A phenylalanine on a loop, right after a glycine, is the landmark of this site on a DUF3081 domain-containing protein from Gammaproteobacteria. Nearby lie strand residues, a second loop and a helix bearing both greasy and charged side chains. A 90-residue minibinder faced this surface with its first two helices, and it was varied one mutation at a time.

Target sequence: MQNLIDAKLLLKVFGIIEQQGQAAITPVGNGFEFKGMQVATGFDGYDLYFFAAGMTLTLGFHQKYHLDATTEQQVDQFIQTLKKIAA

Starting binder: GNEEYRREIRGYAEQLTAIAREAVRIAEESPPNPRATELITATFFYKVRAVQLFALVGREDGARLVRDARRNLEQARESFRQMREVLAAQ

Computed backbone of the complex, before any changes:
């Protein structure tokens, strides 16, 4: 599990995309898309999903996030996308 | 009827959205605090649940959905209060 991404940043970005984004169909269902990132809630409401650049981040209630990146470059790209949206 | 239930739940969801946004804002202006992050996360998920309850109006017992949405708002308010307490204590 990586601890490089701040949960506060993830929640801020989720809220921005939800508020300012366009409706979108994501791999896990209906969600929103803004500036190259899609977000959605899980079917049961216990997980938040973030999709960008072929990667998926899952943030759970009281749990750490999981990012399916396989290289440090992919992790950095995902973080930069988050920061760009949060700015 | 269902229109009244939708109106009530939408009202709760709007209040929840405001609380969640304010919680993130306050936490960003404060020194990092793991407990506060847990409480913000909880507040945000109470918002998510209330929005899902709105989508169930007309498909489930509307009075129960309204009660559940109100309970989510109460839980979010408590989580937010605790977050502020934790941040103030540091």
């Amino acid at each position: 599990m990586q601890n490089l991404i701040d949960a506060k940043l993830l929640l801020k970005v989720f809220g921005i995309i939800e508020q300012q984004g366009q409706a979108a169909i994501t791999p896990v269902g209906n969600g929103f898309e803004f500036k190259g990132m899609q977000v959605a809630t899980g079917f049961d409401g216990y997980d938040l999903y973030f999709f960008a650049a072929g990667m998926t981040l899952t943030l759970g209630f009281h749990q750490k996030y999981h990012l399916d990146a396989t290289t440090e470059q992919q992790v950095d790209q995902f973080i930069q996308t988050l920061k760009k949206i949060a700015a | 009827g269902n229109e009244e239930y939708r109106r009530e739940i939408r009202g709760y969801a709007e209040q929840l959205t405001a609380i969640a946004r304010e919680a993130v804002r306050i936490a960003e202006e404060s020194p990092p605090n793991p407990r506060a992050t847990e409480l913000i996360t909880a507040t945000f998920f109470y918002k998510v649940r209330a929005v899902q309850l709105f989508a169930l109006v007309g498909r489930e017992d509307g009075a129960r959905l309204v009660r559940d949405a109100r309970r989510n708002l109460e839980q979010a308010r408590e989580s937010f209060r605790q977050m502020r307490e934790v941040l103030a204590a540091q």

Every structure and every effect on binding described here came from computation, with nothing measured in the lab. All mutations were in the binder.

## Design 1: Gln52Asn

Gln52, on the binder's second helix, only grazed the target stretch from Thr41 to Gly45. With Gln52Asn, the modelled interaction got much stronger. Asn52 hydrogen-bonded to target Thr41 and the backbone of Gly42, while binder Val48 and Arg49 gained packing contacts. The shorter side chain probably let the helix settle against the loop. This became the best design so far.

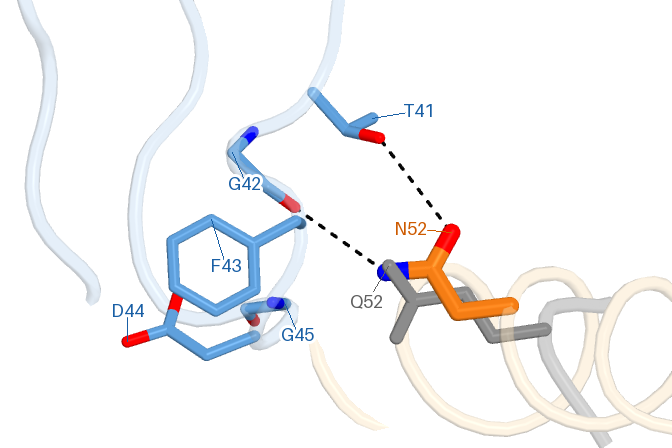
Gln52Asn beside target Thr41 to Gly45, with the old side chain gray, the new one orange and target residues blue. The close-ups each come from a single predicted structure, whose polar contacts are dashed; the description keeps to bonds found in a majority of the models.

## Design 2: Val48Ala

Val48Ala trimmed a second-helix residue that rested on target Thr41, Gly45 and Leu48. The predicted effect was strongly negative. Alanine no longer reached Leu48, and binder Asn52 lost its hydrogen bond to target Thr41. Valine's branches apparently filled space that a lone methyl could not, so valine stayed.

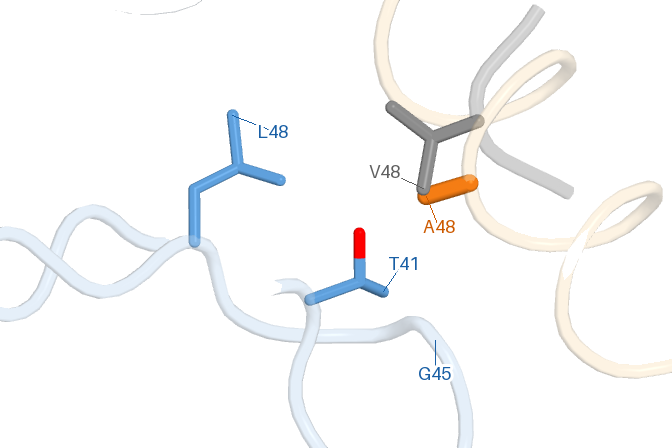
Val48Ala with target Thr41, Gly45 and Leu48.

## Design 3: Val24Ser

On the first helix, binder Val24 leaned against target Lys12. Val24Ser made the modelled interaction much weaker and was dropped. Serine found no lasting contact, although binder Ala42 picked up target Phe61. Lysine has a hydrocarbon stem beneath its charge, which likely suited valine better than a small polar group.

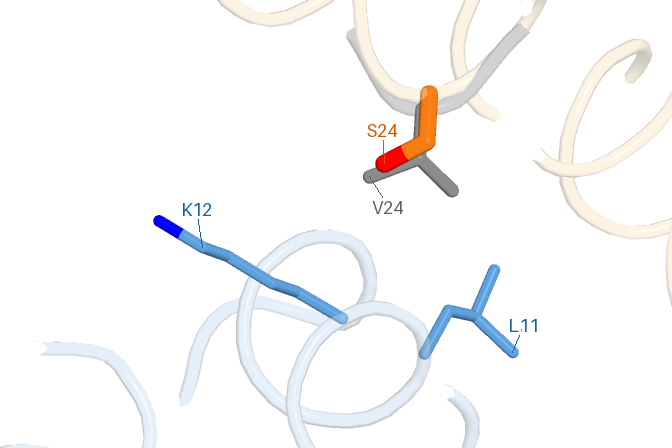
Val24Ser near target Leu11 and Lys12.

## Design 4: Phe45Trp

Binder Phe45, on the second helix, touched target Gly45, Tyr46, Asp47, Leu48, Gly60 and the landmark Phe61. Enlarging its ring through Phe45Trp had a large negative predicted effect. No reliable bound arrangement emerged, leaving no new contacts to inspect. Tryptophan may have been too bulky for the space.

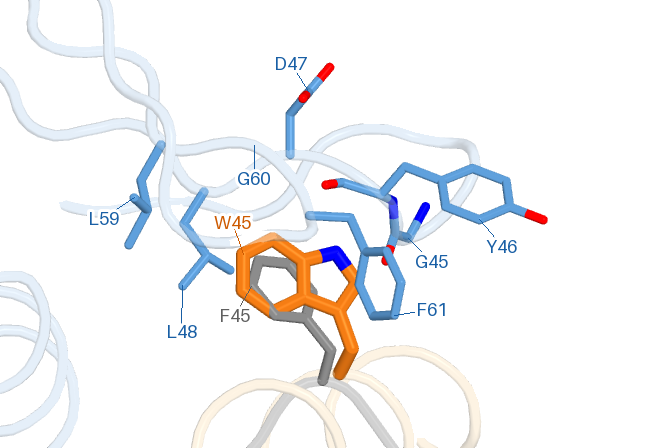
Phe45Trp among target Gly45 to Leu48 and Leu59 to Phe61.

## Design 5: Phe45Ile

Phe45Ile put a branched aliphatic group where the ring had met target Tyr46, Leu48 and Phe61. The modelled interaction weakened sharply, and the binder could not be placed with confidence. Greasiness alone seemed insufficient, perhaps because a flat ring can lie closer to the backbone exposed at glycines.

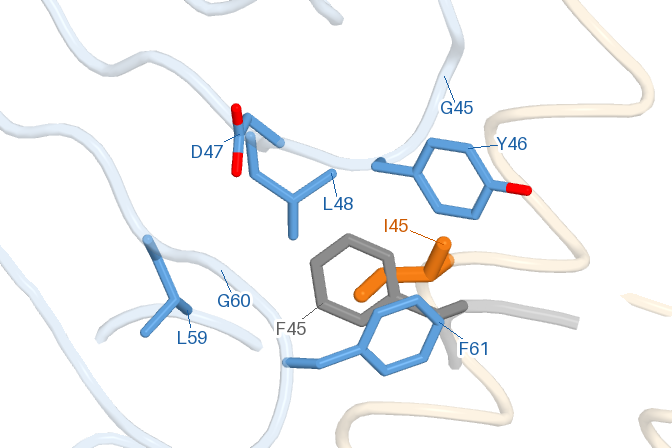
Phe45Ile with target residues including Tyr46, Leu48 and Phe61.

## Design 6: Phe44Ser

The neighboring binder ring, Phe44, covered target Leu11, Phe14 and Leu48. For Phe44Ser the predicted effect was strongly negative, and the complex had no dependable geometry. A small hydroxyl-bearing side chain presumably left this hydrophobic patch poorly covered. Both phenylalanines remained in place.

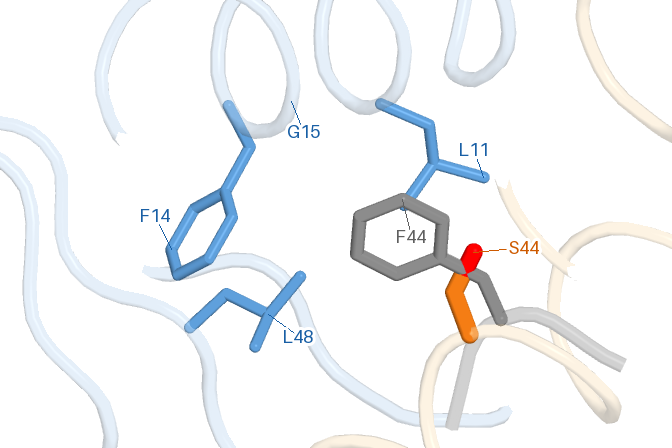
Phe44Ser facing target Leu11, Phe14, Gly15 and Leu48.

## Design 7: Lys47Ala

Lys47Ala replaced a second-helix lysine that formed a salt bridge with target Glu18. The modelled interaction became far weaker, so lysine was retained. Losing the charge pair is the natural explanation, though the variant's placement was too uncertain to confirm it.

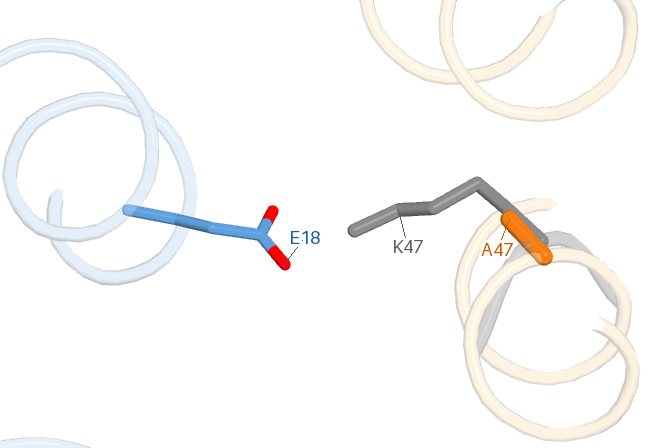
Lys47Ala opposite target Glu18.

## Design 8: Phe45Ala

Phe45Ala reduced the ring lying against target Tyr46, Gly60 and Phe61 to a methyl group. A large negative predicted effect followed, with no trustworthy model of the complex. Alanine probably could not span the surface that phenylalanine had covered.

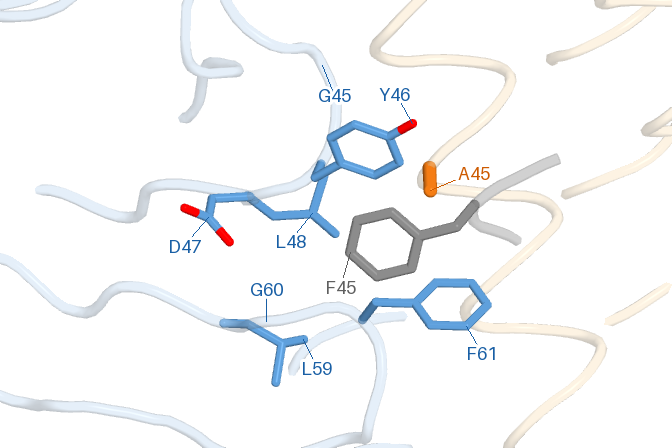
Phe45Ala with target residues including Tyr46, Gly60 and Phe61.

## Design 9: Asn52Phe

Binder Asn52 was hydrogen-bonded to target Thr41 and Gly42 in the best design so far. Asn52Phe left the modelled interaction much weaker. The ring lay against target Phe43, Asp44 and Gly45, but the hydrogen bonds went, as did the contact between binder Arg49 and target Gly45. Bulk here likely hindered a close approach, and asparagine stayed.

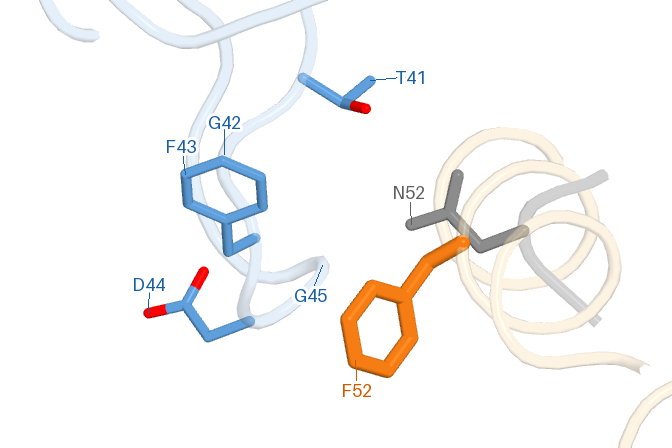
Asn52Phe along target Thr41 to Gly45.

## Design 10: Ile40Leu

Binder Ile40, on the second helix, made only glancing contact with target Leu11. The predicted effect of Ile40Leu was strongly positive. Leucine packed against both Lys8 and Leu11 of the target helix. The two side chains are isomers, so moving the branch outward probably improved the fit. Leu40 joined Asn52 in the best design so far.

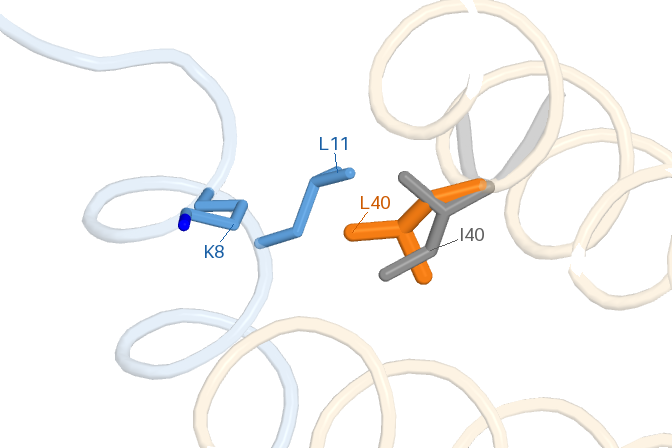
Ile40Leu beside target Lys8 and Leu11.

## Design 11: Arg21His

Arg21His changed a first-helix residue that hydrogen-bonded to target Gln19. The modelled interaction was about the same. Histidine rested against Gln19 instead, and binder Asn52 gained a hydrogen bond to the backbone of target Phe43. Either kind of contact with Gln19 seemed acceptable, and the mutation was not carried forward.

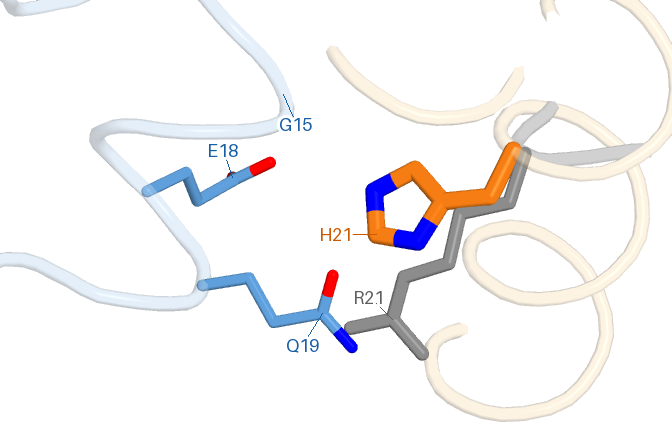
Arg21His near target Gly15, Glu18 and Gln19.

## Design 12: Phe45Asn

Phe45Asn offered a polar amide to the ring's partners, among them target Asp47, Leu48 and Phe61. The predicted effect was heavily negative, and the binder's position was unresolved. Larger, smaller, aliphatic and polar replacements had all lost ground, suggesting that this spot favored phenylalanine's particular size and shape.

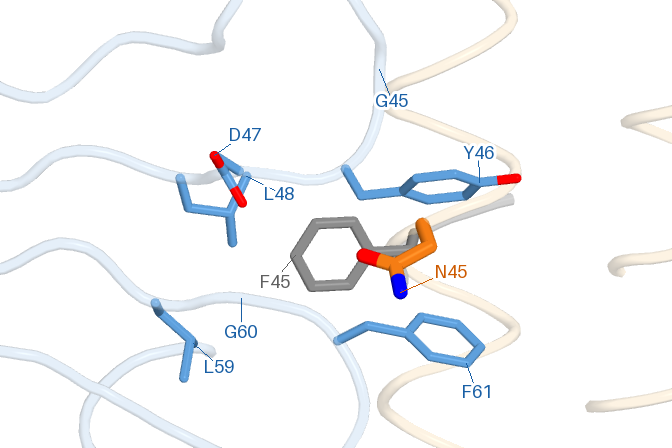
Phe45Asn with target residues including Asp47, Leu48 and Phe61.

## Design 13: Phe44Val

Phe44Val placed a smaller hydrophobic group where the ring had touched target Leu11, Phe14 and Leu48. The modelled interaction got weaker, and the mutation was set aside. Valine reached only Leu11. Binder Leu40 also lost target Lys8, and binder Thr41 lost target Phe61, hinting that the ring supported the packing around it.

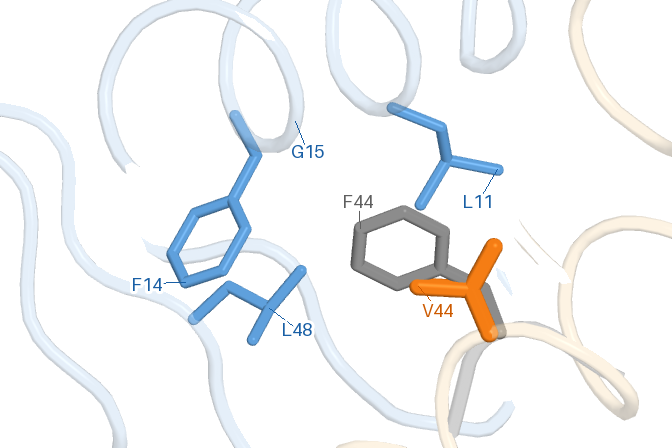
Phe44Val facing target Leu11, Phe14, Gly15 and Leu48.

## Design 14: Glu28Arg

On the first helix, binder Glu28 lay against target Lys12 and formed a salt bridge with it. Reversing the charge with Glu28Arg had a large negative predicted effect. No convincing bound structure resulted, but replacing an attraction with two neighboring positive charges is a plausible cause. The arginine was discarded.

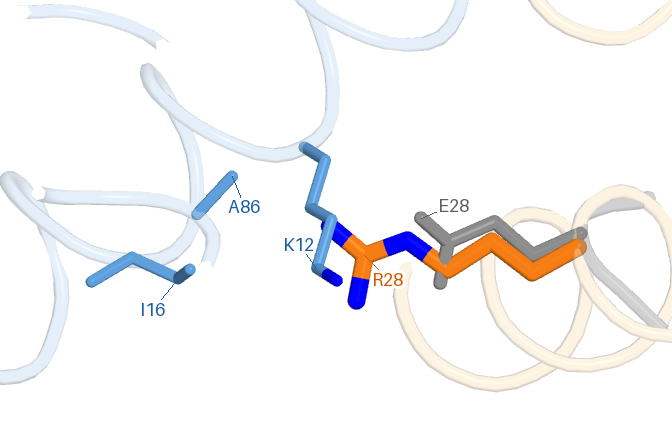
Glu28Arg laid onto the earlier design's pose, with target Lys12, Ile16 and Ala86.

## Design 15: Phe44Asn

Phe44Asn swapped the ring over target Leu11, Phe14 and Leu48 for an amide. The predicted effect was negative, so phenylalanine stayed. Like valine, asparagine kept only the Leu11 contact. That a polar and a nonpolar residue lost the same partners suggests that reach mattered here.

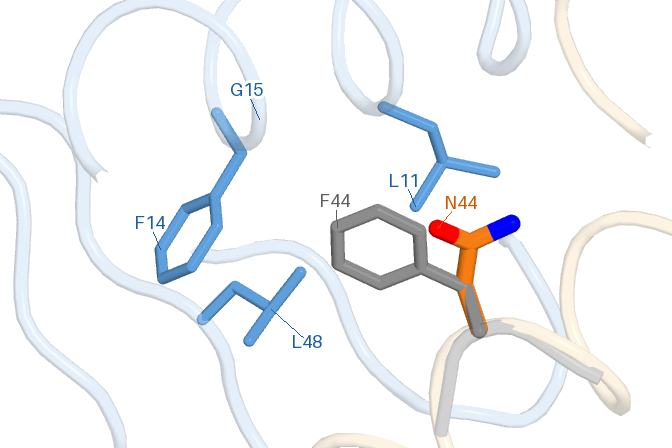
Phe44Asn with target Leu11, Phe14, Gly15 and Leu48.

## Design 16: Thr37Glu

Binder Thr37, on the second helix, just brushed target Ala7, Lys8 and Gln63. Thr37Glu left the modelled interaction essentially unchanged and was not kept. Glu37 made a salt bridge with target Lys8 and a backbone hydrogen bond to Gln63, but sat near the like charge of target Asp6. Binder Glu38 also lost its own bond to Gln63, so gains and losses may have cancelled.

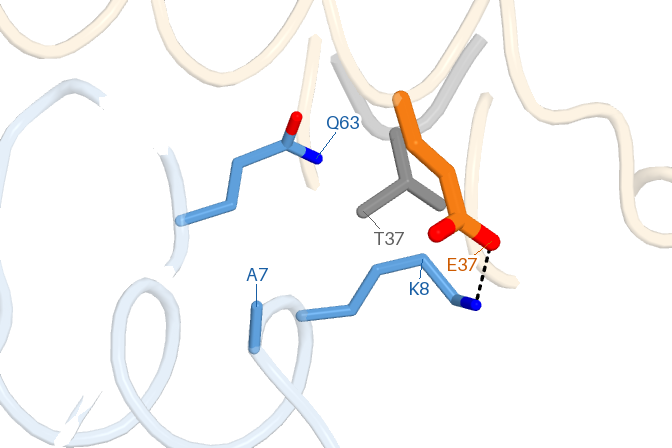
Thr37Glu near target Ala7, Lys8 and Gln63.

## Design 17: Glu28Asp

Glu28Asp shortened the acidic partner of target Lys12 by one carbon. The predicted effect was positive, making this the best design so far. Aspartate preserved both the packing and the salt bridge, while binder Glu38 lost its backbone hydrogen bond to target Gln63. These contacts do not explain the gain, though a shorter side chain may cost less to hold still.

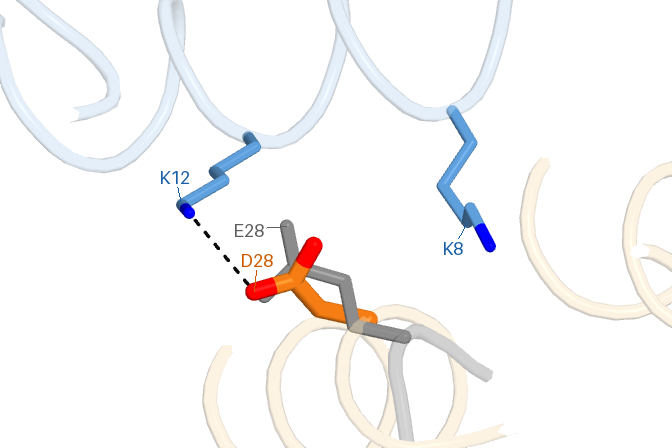
Glu28Asp beside target Lys8 and Lys12.

## Design 18: Asn52Ser

By this stage, binder Asn52 hydrogen-bonded only to the backbone of target Gly42. With Asn52Ser, the predicted effect was roughly neutral, and asparagine was kept. Serine merely skimmed target Phe43, Asp44 and Gly45. Since losing the bond made so little difference, compactness probably mattered more at this position.

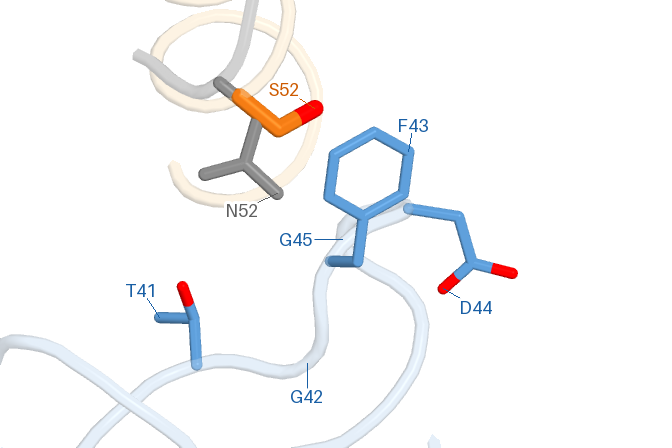
Asn52Ser along target Thr41 to Gly45.

## What the predictions favor

The best design overall carried Gln52Asn + Ile40Leu + Glu28Asp, three conservative mutations. Its modelled interaction was much stronger than that of the starting binder, and its interface was predicted with confidence.

Final binder: GNEEYRREIRGYAEQLTAIAREAVRIADESPPNPRATELLTATFFYKVRAVNLFALVGREDGARLVRDARRNLEQARESFRQMREVLAAQ

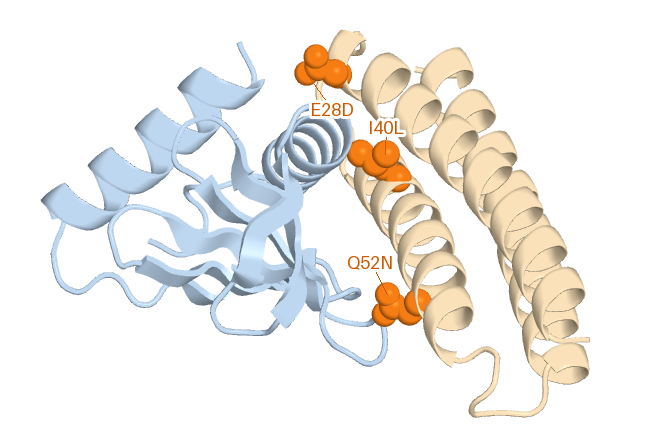
The final complex, with the target pale blue, the binder pale orange and the side chains that differ from the start as orange spheres.

The predictions favor a hydrophobic center on the binder's second helix. That means phenylalanine at 45 against target Tyr46, Leu48, Gly60 and Phe61, and another at 44 spanning target Leu11, Phe14 and Leu48. Leucine at 40 and valine at 48 extend this surface, while position 52 suits a compact residue such as asparagine or serine.

Around that center, they favor lysine at binder position 47 for target Glu18, and two partners for target Lys12: valine at 24 and an acid at 28, preferably aspartate. Binder positions 21 and 37 each tolerated the one alternative tried. The changes to avoid, on these predictions, are replacing either central phenylalanine, shrinking the valines at 24 and 48, putting a long or bulky side chain at 52, and removing or reversing the charges that pair with the target helix.